The target is a beta-lactamase hydrolase-like protein phosphatase-like domain-containing protein from Cyanophyceae, possibly a single domain of it: METIQKINDELAIAGQISAAELSLIAEQGYKSILNLRAPDEEGFNDLEQISAWDLGLKYLNIPMHQINPQIALFVLQQIAELPKPMLIHCDCASRSVAMALIYIATRQGISLEDAFAQAKKLGVA

The starting binder is a 124-residue nanobody: EVQLVESGGGLVQPGGSLTLSCAASGFTGSPKVMAWYRQAPGKKRELVAGIGRYGGTYYMDSVKGRFTISRDNAKNSVYLQMNSLRAEDTAVYYCATEYTTRSGRTSKYNAILWGQGTLVTVSS

Here is the predicted structure of the unmutated complex.
Amino acid sequence: METIQKINDELAIAGQISAAELSLIAEQGYKSILNLRAPDEEGFNDLEQISAWDLGLKYLNIPMHQINPQIALFVLQQIAELPKPMLIHCDCASRSVAMALIYIATRQGISLEDAFAQAKKLGVA
Amino acid sequence: EVQLVESGGGLVQPGGSLTLSCAASGFTGSPKVMAWYRQAPGKKRELVAGIGRYGGTYYMDSVKGRFTISRDNAKNSVYLQMNSLRAEDTAVYYCATEYTTRSGRTSKYNAILWGQGTLVTVSS
């Protein structure tokens, strides 16, 4: 049983998702998927994008091996722009959780620097 | 039991055409996604085209307008029509599909099943 964790009405996070989970996400009314895995990671699935499109989901892959400020800023912009509800996933969920928490904190007016620090304190970054 | 067998590769002049075929066997029902990859000598394997069960298609930029992917779900087959071939299209072409692998160590992600490959050479 794969575990998808709903964070709020807009966002869910997961590690690597299966074909069954992708279909379930579409059935549950999700509109987009953001994949943070890099293509050179072991187990990266190029066909996931095609499957998501075939199910009517928006799909974006932003390769991010580890959280860093330059790529993270671009990721935050895409989280804001992608249709909701959305799923953010990576390999073990840690990058996805970190980016979701950073995004939520910045929406609450917390500085980007403090949001990164909070994510590091929680052991997700 | 689950197998992908490619055919249709060969030697062709620049500007020529080839049709690649891939037959899938051993599946229960139709595979969700079927795709073509290629690998030129000394380069990484790259996704060329893909097609979903409901007909959604993907093409890499360099082949758009020249290549057409299609599938026949009754035959569990996928085809790649390659027109206006260029020297840069020379590669081994692989049929691929997504399937779930389970072992005693239980995997949580899909595996990609690969065919043996068929060589396409574009040379004057």
């Amino acid at each position: 049983m794969e575990t998808i964790q709903k964070i709020n009405d807009e966002l869910a996070i997961a590690g690597q998702i299966s074909a069954a989970e992708l279909s379930l996400i579409a059935e549950q009314g999700y509109k987009s998927i953001l994949n943070l895995r890099a293509p050179d990671e072991e187990g990266f699935n190029d066909l996931e994008q095609i499957s998501a499109w075939d199910l009517g989901l928006k799909y974006l892959n932003i390769p991010m091996h580890q959280i860093n400020p330059q790529i993270a800023l671009f990721v935050l912009q895409q989280i804001a722009e992608l249709p909701k509800p959305m799923l953010i996933h990576c390999d073990c969920a840690s990058r996805s959780v970190a980016m979701a928490l950073i995004y939520i904190a910045t929406r609450q007016g917390i500085s980007l620097e403090d949001a990164f620090a909070q994510a590091k304190k929680l052991g997700v970054a | 039991e689950v197998q992908l067998v490619e055919s249709g590769g060969g030697l062709v002049q620049p500007g020529g055409s080839l049709t690649l075929s891939c037959a899938a066997s051993g599946f229960t029902g139709s595979p969700k996604v079927m795709a073509w990859y290629r690998q030129a000598p000394g380069k990484k394997r790259e996704l060329v085209a893909g097609i979903g069960r409901y007909g959604g298609t993907y093409y890499m930029d360099s082949v758009k307008g020249r290549f057409t992917i299609s599938r026949d779900n009754a035959k569990n087959s996928v085809y790649l029509q390659m027109n206006s071939l260029r020297a840069e299209d020379t590669a081994v072409y692989y049929c691929a599909t997504e399937y779930t692998t389970r072992s005693g160590r239980t995997s949580k992600y899909n595996a990609i099943l690969w065919g043996q490959g068929t060589l396409v050479t574009v040379s004057s």

Residues are numbered sequentially along each chain, without an antibody scheme. Every structure and binding outcome here is computed rather than measured.

The site centers on a helical surface of the target. Binder V33 rests on target L47, I50 and S51, flanked by binder Y37 and I112 on target L47 and binder Y58 on target I50 and W53. The CDR2 backbone hydrogen-bonds to target D54, while binder K32 and E98 bond to target S23 and N45, respectively.

## Mutant 1

G52->A in CDR2 and S107->R in CDR3 are together predicted to weaken binding. In the parent sequence, meaning the best design so far, G52 grazes target I50 and D54, and S107 has no stable partner. The mutant cannot be placed reliably, so contacts offer no explanation.

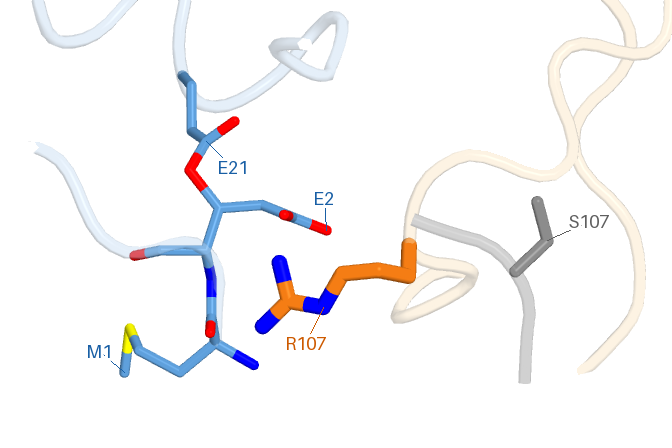
S107->R overlaid on the parent pose near target M1, E2 and E21, with the old side chain gray, the new one orange and target residues blue. These views use one predicted model apiece and draw its polar contacts as dashes; some don't hold up in repeat predictions, and the text doesn't count them.

## Mutant 2

Combining I51->W, G52->R and K108->N also weakens predicted binding. Binder I51 and G52 lie just against target I50, and K108 brushes target Q16 and S18. Two bulky replacements might crowd the helix, but there is no dependable model to confirm it.

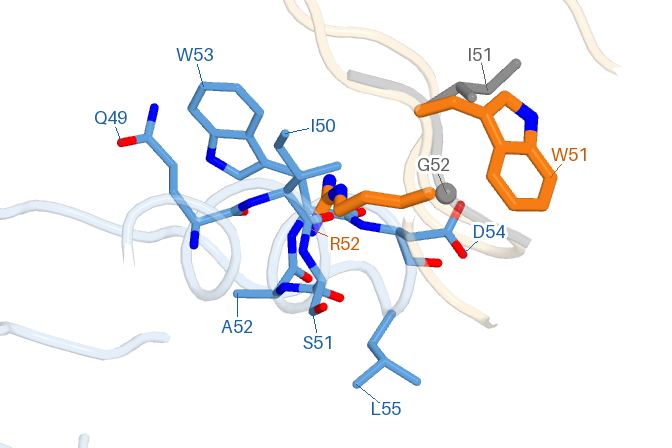
G52->R and I51->W overlaid on the parent pose beside target I50, W53 and D54.

## Mutant 3

K32->M, E98->L and I112->F are predicted to weaken binding. The first two remove the polar groups that bond to target S23 and N45, and the third enlarges a side chain resting on target L47. Any could contribute, and the mutant's placement is uncertain.

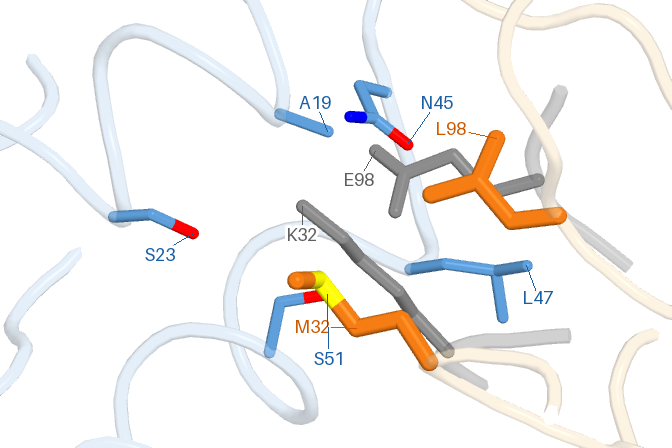
E98->L and K32->M with target A19, S23, N45 and L47.

## Mutant 4

With G52->A and G56->A, binding is predicted to strengthen. Binder A52 packs against target I50 and D54, which glycine only grazed. Binder A56 keeps its backbone bond to target D54 and adds packing there and on W53. Elsewhere, binder L47 meets target L47, and binder Y109 reaches target E42. The methyl groups plausibly fill small gaps, though their effects are not separated. Both mutations are carried forward.

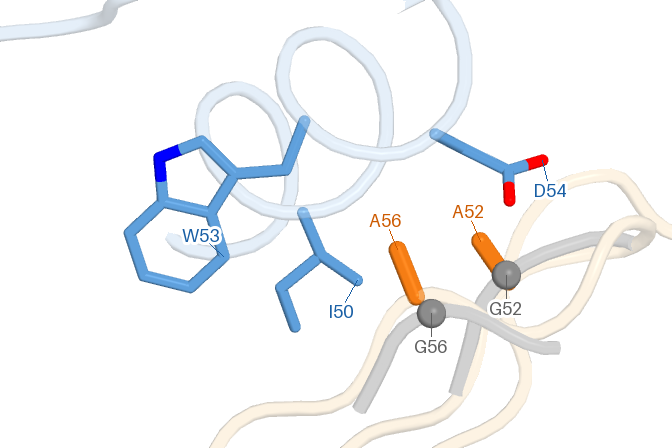
G56->A and G52->A against target I50, W53 and D54.

## Mutant 5

The pair A56->H and Y109->S is predicted to weaken binding. Histidine still lies against target W53 and D54, but binder positions 55 and 56 lose their backbone bonds to D54. Serine gives up the contact with target E42. A new bond from binder N110 to the target I17 backbone apparently cannot compensate.

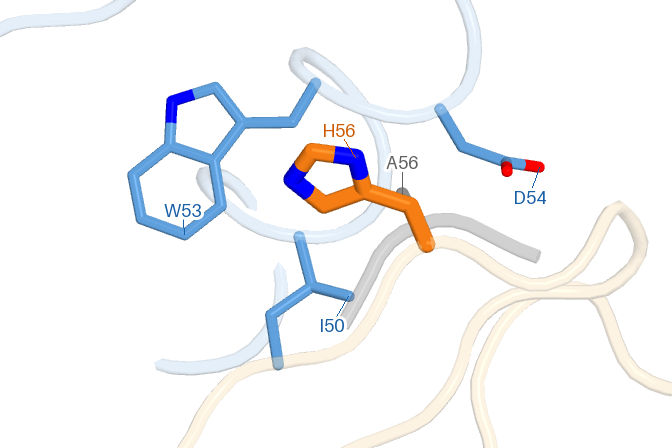
A56->H beside target I50, W53 and D54.

## Mutant 6

A56->G with N110->S is predicted to weaken binding greatly, and no reliable complex emerges. Binder N110 only skims target N45 in the parent sequence, so losing the methyl group against target W53 and D54 seems the likelier cause.

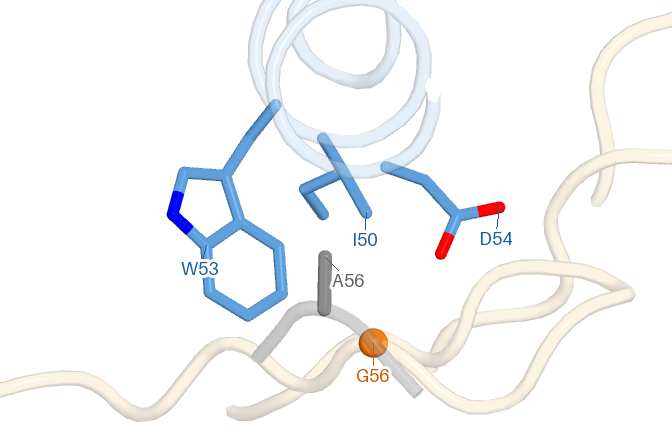
A56->G beside target I50, W53 and D54.

## Mutant 7

Predicted binding weakens with Y54->K and A56->R. Lysine preserves tyrosine's contacts with target D54, but arginine makes only glancing contact with the helix. Binder positions 53, 55 and 56 lose their backbone bonds to that aspartate, and binder Y109 leaves target E42. The long arginine may unsettle the loop.

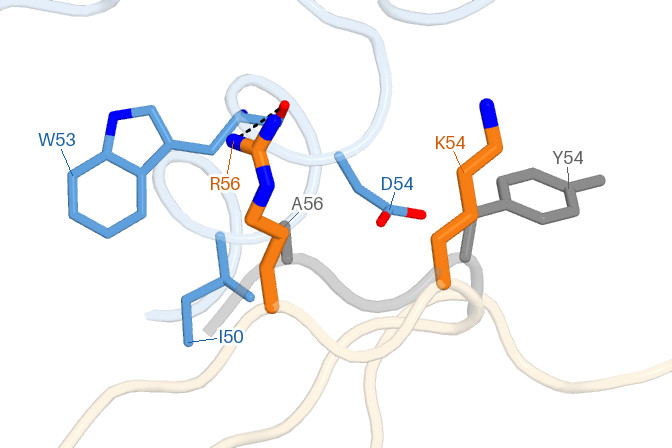
A56->R and Y54->K near target I50, W53 and D54.

## Mutant 8

K32->Y and S107->R are predicted to strengthen binding. Tyrosine gives up the hydrogen bond to target S23 but covers A20 as well as A19, small residues that suit a flat ring. Binder E98 gains packing and a bond to the backbone at target A19, and binder N110 bonds to the target I17 backbone, although binder Y109 leaves target E42. Since R107 finds no steady partner, tyrosine is the likelier contributor. Both enter the parent sequence.

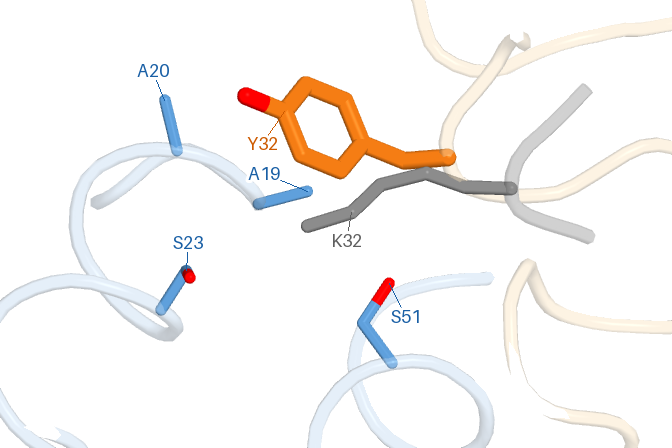
K32->Y with target A19, A20, S23 and S51.

## Mutant 9

Introducing G55->R and E98->T weakens predicted binding. Arginine retains the backbone bond to target D54. Threonine packs against target L47 but loses glutamate's bonds to target A19 and N45, probably because it is too short. Binder N110 also stops packing against target S18.

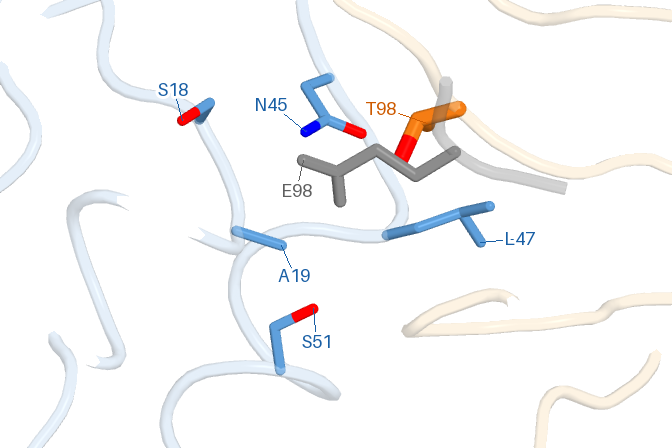
E98->T among target S18, A19, N45 and L47.

## Mutant 10

R53->K and K108->V leave predicted binding about the same and are not kept. Binder position 53 loses its backbone bond to target D54, while Y32 shifts from target A20 to S51 and D54, forming a hydrogen bond that may compensate. Neither residue at binder position 108 engages the target steadily.

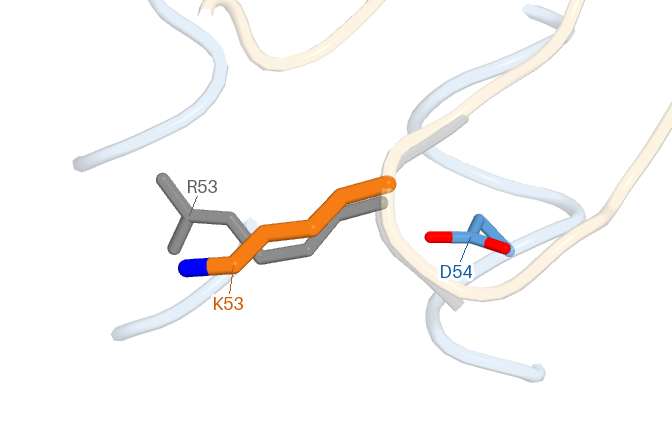
R53->K beside target D54.

## Mutant 11

G55->W plus A56->R is predicted to weaken binding. This time arginine keeps alanine's contacts, but tryptophan loses the backbone bond to target D54, and binder A52 no longer packs against target I50. Glycine may allow a turn that this bulky pair distorts.

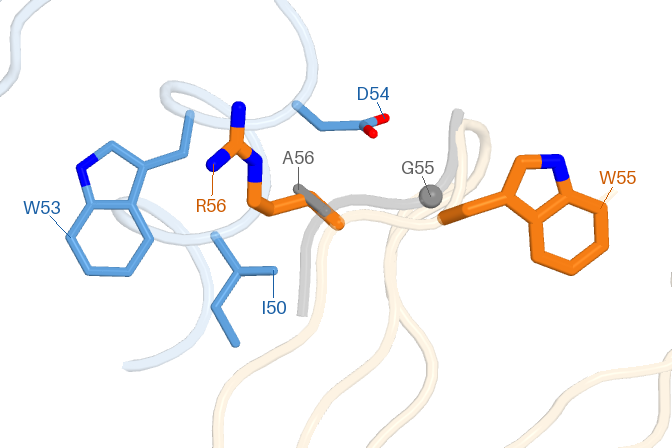
A56->R and G55->W near target I50, W53 and D54.

## Mutant 12

Predicted binding is essentially unchanged by K108->V and N110->S, so the parent sequence stays. Valine makes no lasting contact, while serine loses the bond to target I17 and most contact with S18. Those interactions appear dispensable.

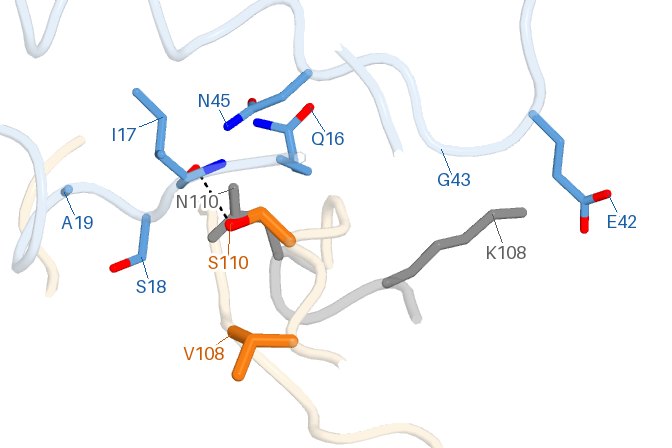
N110->S and K108->V near target Q16, I17 and S18.

## Mutant 13

Y32->V and R107->G make little difference to predicted binding and are not adopted. Valine still covers target A19, though not A20, and binder position 107 remains unengaged. Binder E98 trades target A19 for a bond to S51, and binder A35 gains target L47. With these adjustments, a smaller hydrophobic residue seems adequate at position 32.

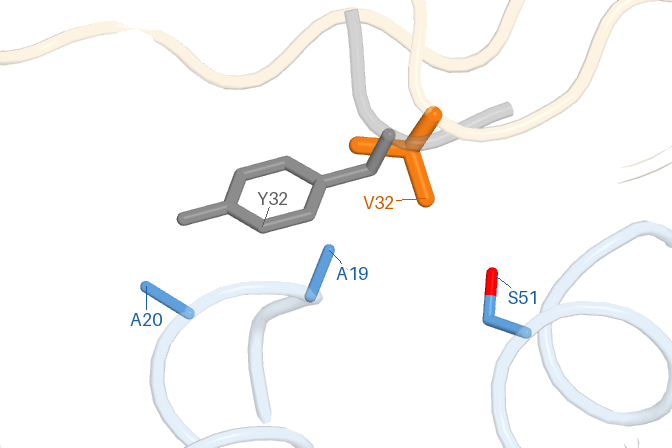
Y32->V with target A19, A20 and S51.

## Mutant 14

A35->P and Y58->P are predicted to weaken binding severely, leaving no trustworthy pose. Binder A35 only grazes target L47, but Y58 covers target I50 and W53. Besides removing that ring, the prolines restrict the backbone and eliminate amide hydrogens, which may disturb the nanobody's strands.

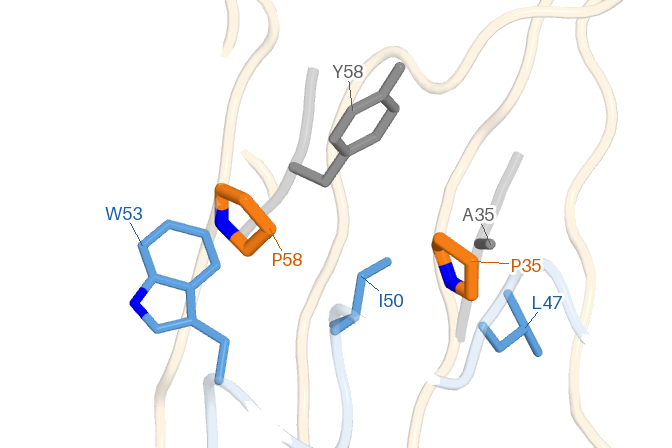
Y58->P and A35->P with target L47, I50 and W53.

## Mutant 15

Together, V33->Y, A52->N and T100->R sharply weaken predicted binding. Binder V33 and A52 already fit against the helix around target I50, whereas T100 just reaches target S18. Crowding at the helix is a reasonable guess, as the mutant cannot be positioned with confidence.

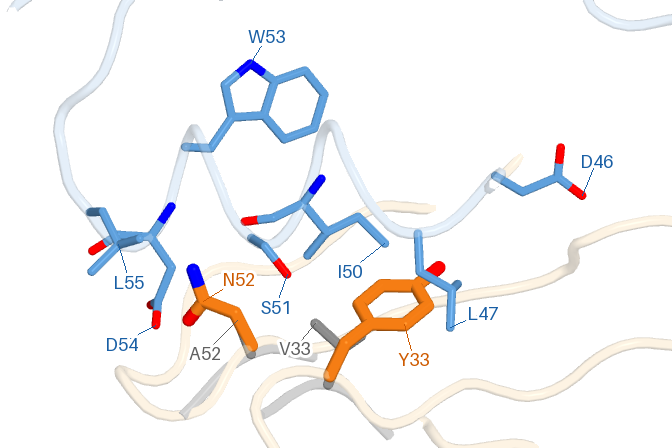
V33->Y and A52->N overlaid on the parent pose by target L47, I50, S51 and D54.

## Mutant 16

With K108->I and N110->S, predicted binding holds roughly level, and neither is retained. Isoleucine finds no partner, serine lets go of target I17 and S18, and binder E98 loses packing on target A19. This second tolerated N110->S supports attributing mutant 6's decline to A56->G, although the parent sequences differ.

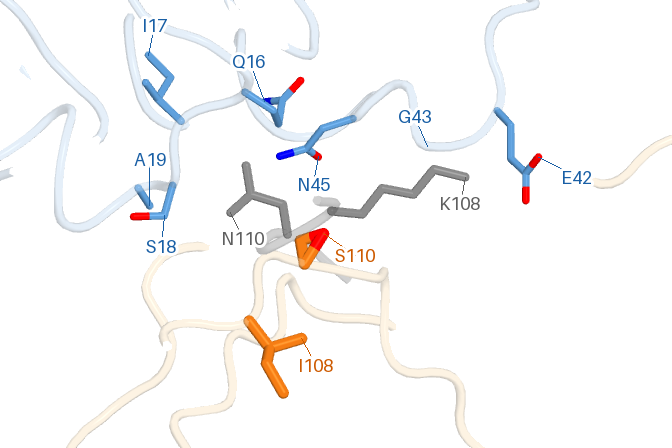
N110->S and K108->I near target I17, S18 and A19.

## Mutant 17

A52->G, R107->L and K108->T are predicted to strengthen binding, and all are kept. Glycine loosens contact with target I50 and D54, leucine brushes target E21, and threonine has no steady partner, so local contacts hardly explain the gain.

Elsewhere, binder Y32, E98 and Y109 gain packing on target S23, S18 and Q16, respectively, while binder V33 leaves target S51 and binder N110 leaves target I17 and S18. The nanobody may settle slightly differently. The result also suggests that A56 is the more useful alanine from mutant 4.

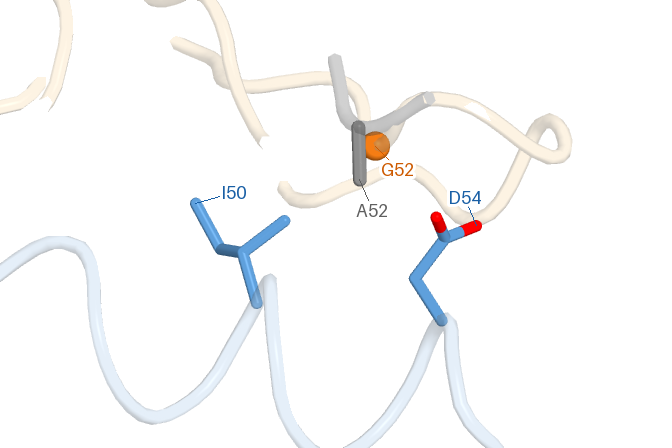
A52->G beside target I50 and D54.

## The resulting design

Mutant 17 is the best design overall: EVQLVESGGGLVQPGGSLTLSCAASGFTGSPYVMAWYRQAPGKKRELVAGIGRYGATYYMDSVKGRFTISRDNAKNSVYLQMNSLRAEDTAVYYCATEYTTRSGRTLTYNAILWGQGTLVTVSS

It differs from the start by K32->Y, G56->A, S107->L and K108->T. Its interface is modelled with confidence, and it is predicted to bind far more strongly than the starting nanobody.

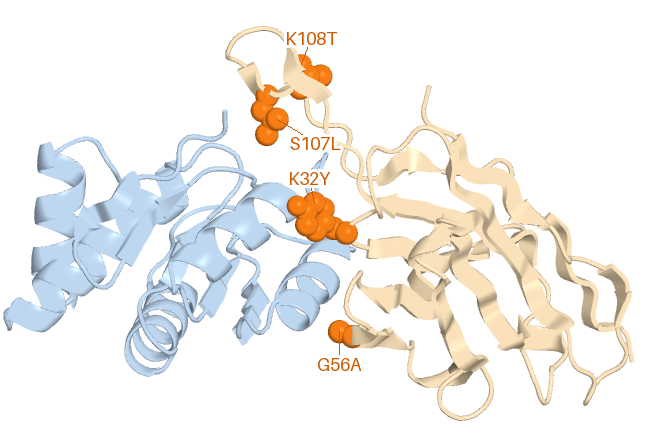
The final complex, with the target pale blue, the binder pale orange and side chains that differ from the start as orange spheres.

## What this target wants

The predictions favor hydrophobic cover for target L47, I50 and W53. The binder supplies it through compact V33, aliphatic L47 and I112, and aromatic Y37 and Y58, with Y37 also bonding to target D46.

Target D54 is best served by backbone hydrogen bonds from binder positions 53 to 56, so loop shape appears to matter more than added positive charge. The favored loop has glycine at 55 and alanine at 56, whose methyl group meets target W53 and D54. Binder position 52 stays small, as glycine or alanine.

Around target S18 and A19, the models favor tyrosine at binder position 32, with valine apparently tolerated, and a glutamate at 98 long enough to bridge the target's A19 backbone and N45. Binder T100 and Y109 add packing on target S18, while binder positions 107, 108 and 110 seem permissive.

Although the mutations come only in combinations, the predictions argue against glycine or bulky residues at binder position 56, enlarging 33 and 52, short or nonpolar replacements at 98, and prolines at 35 and 58.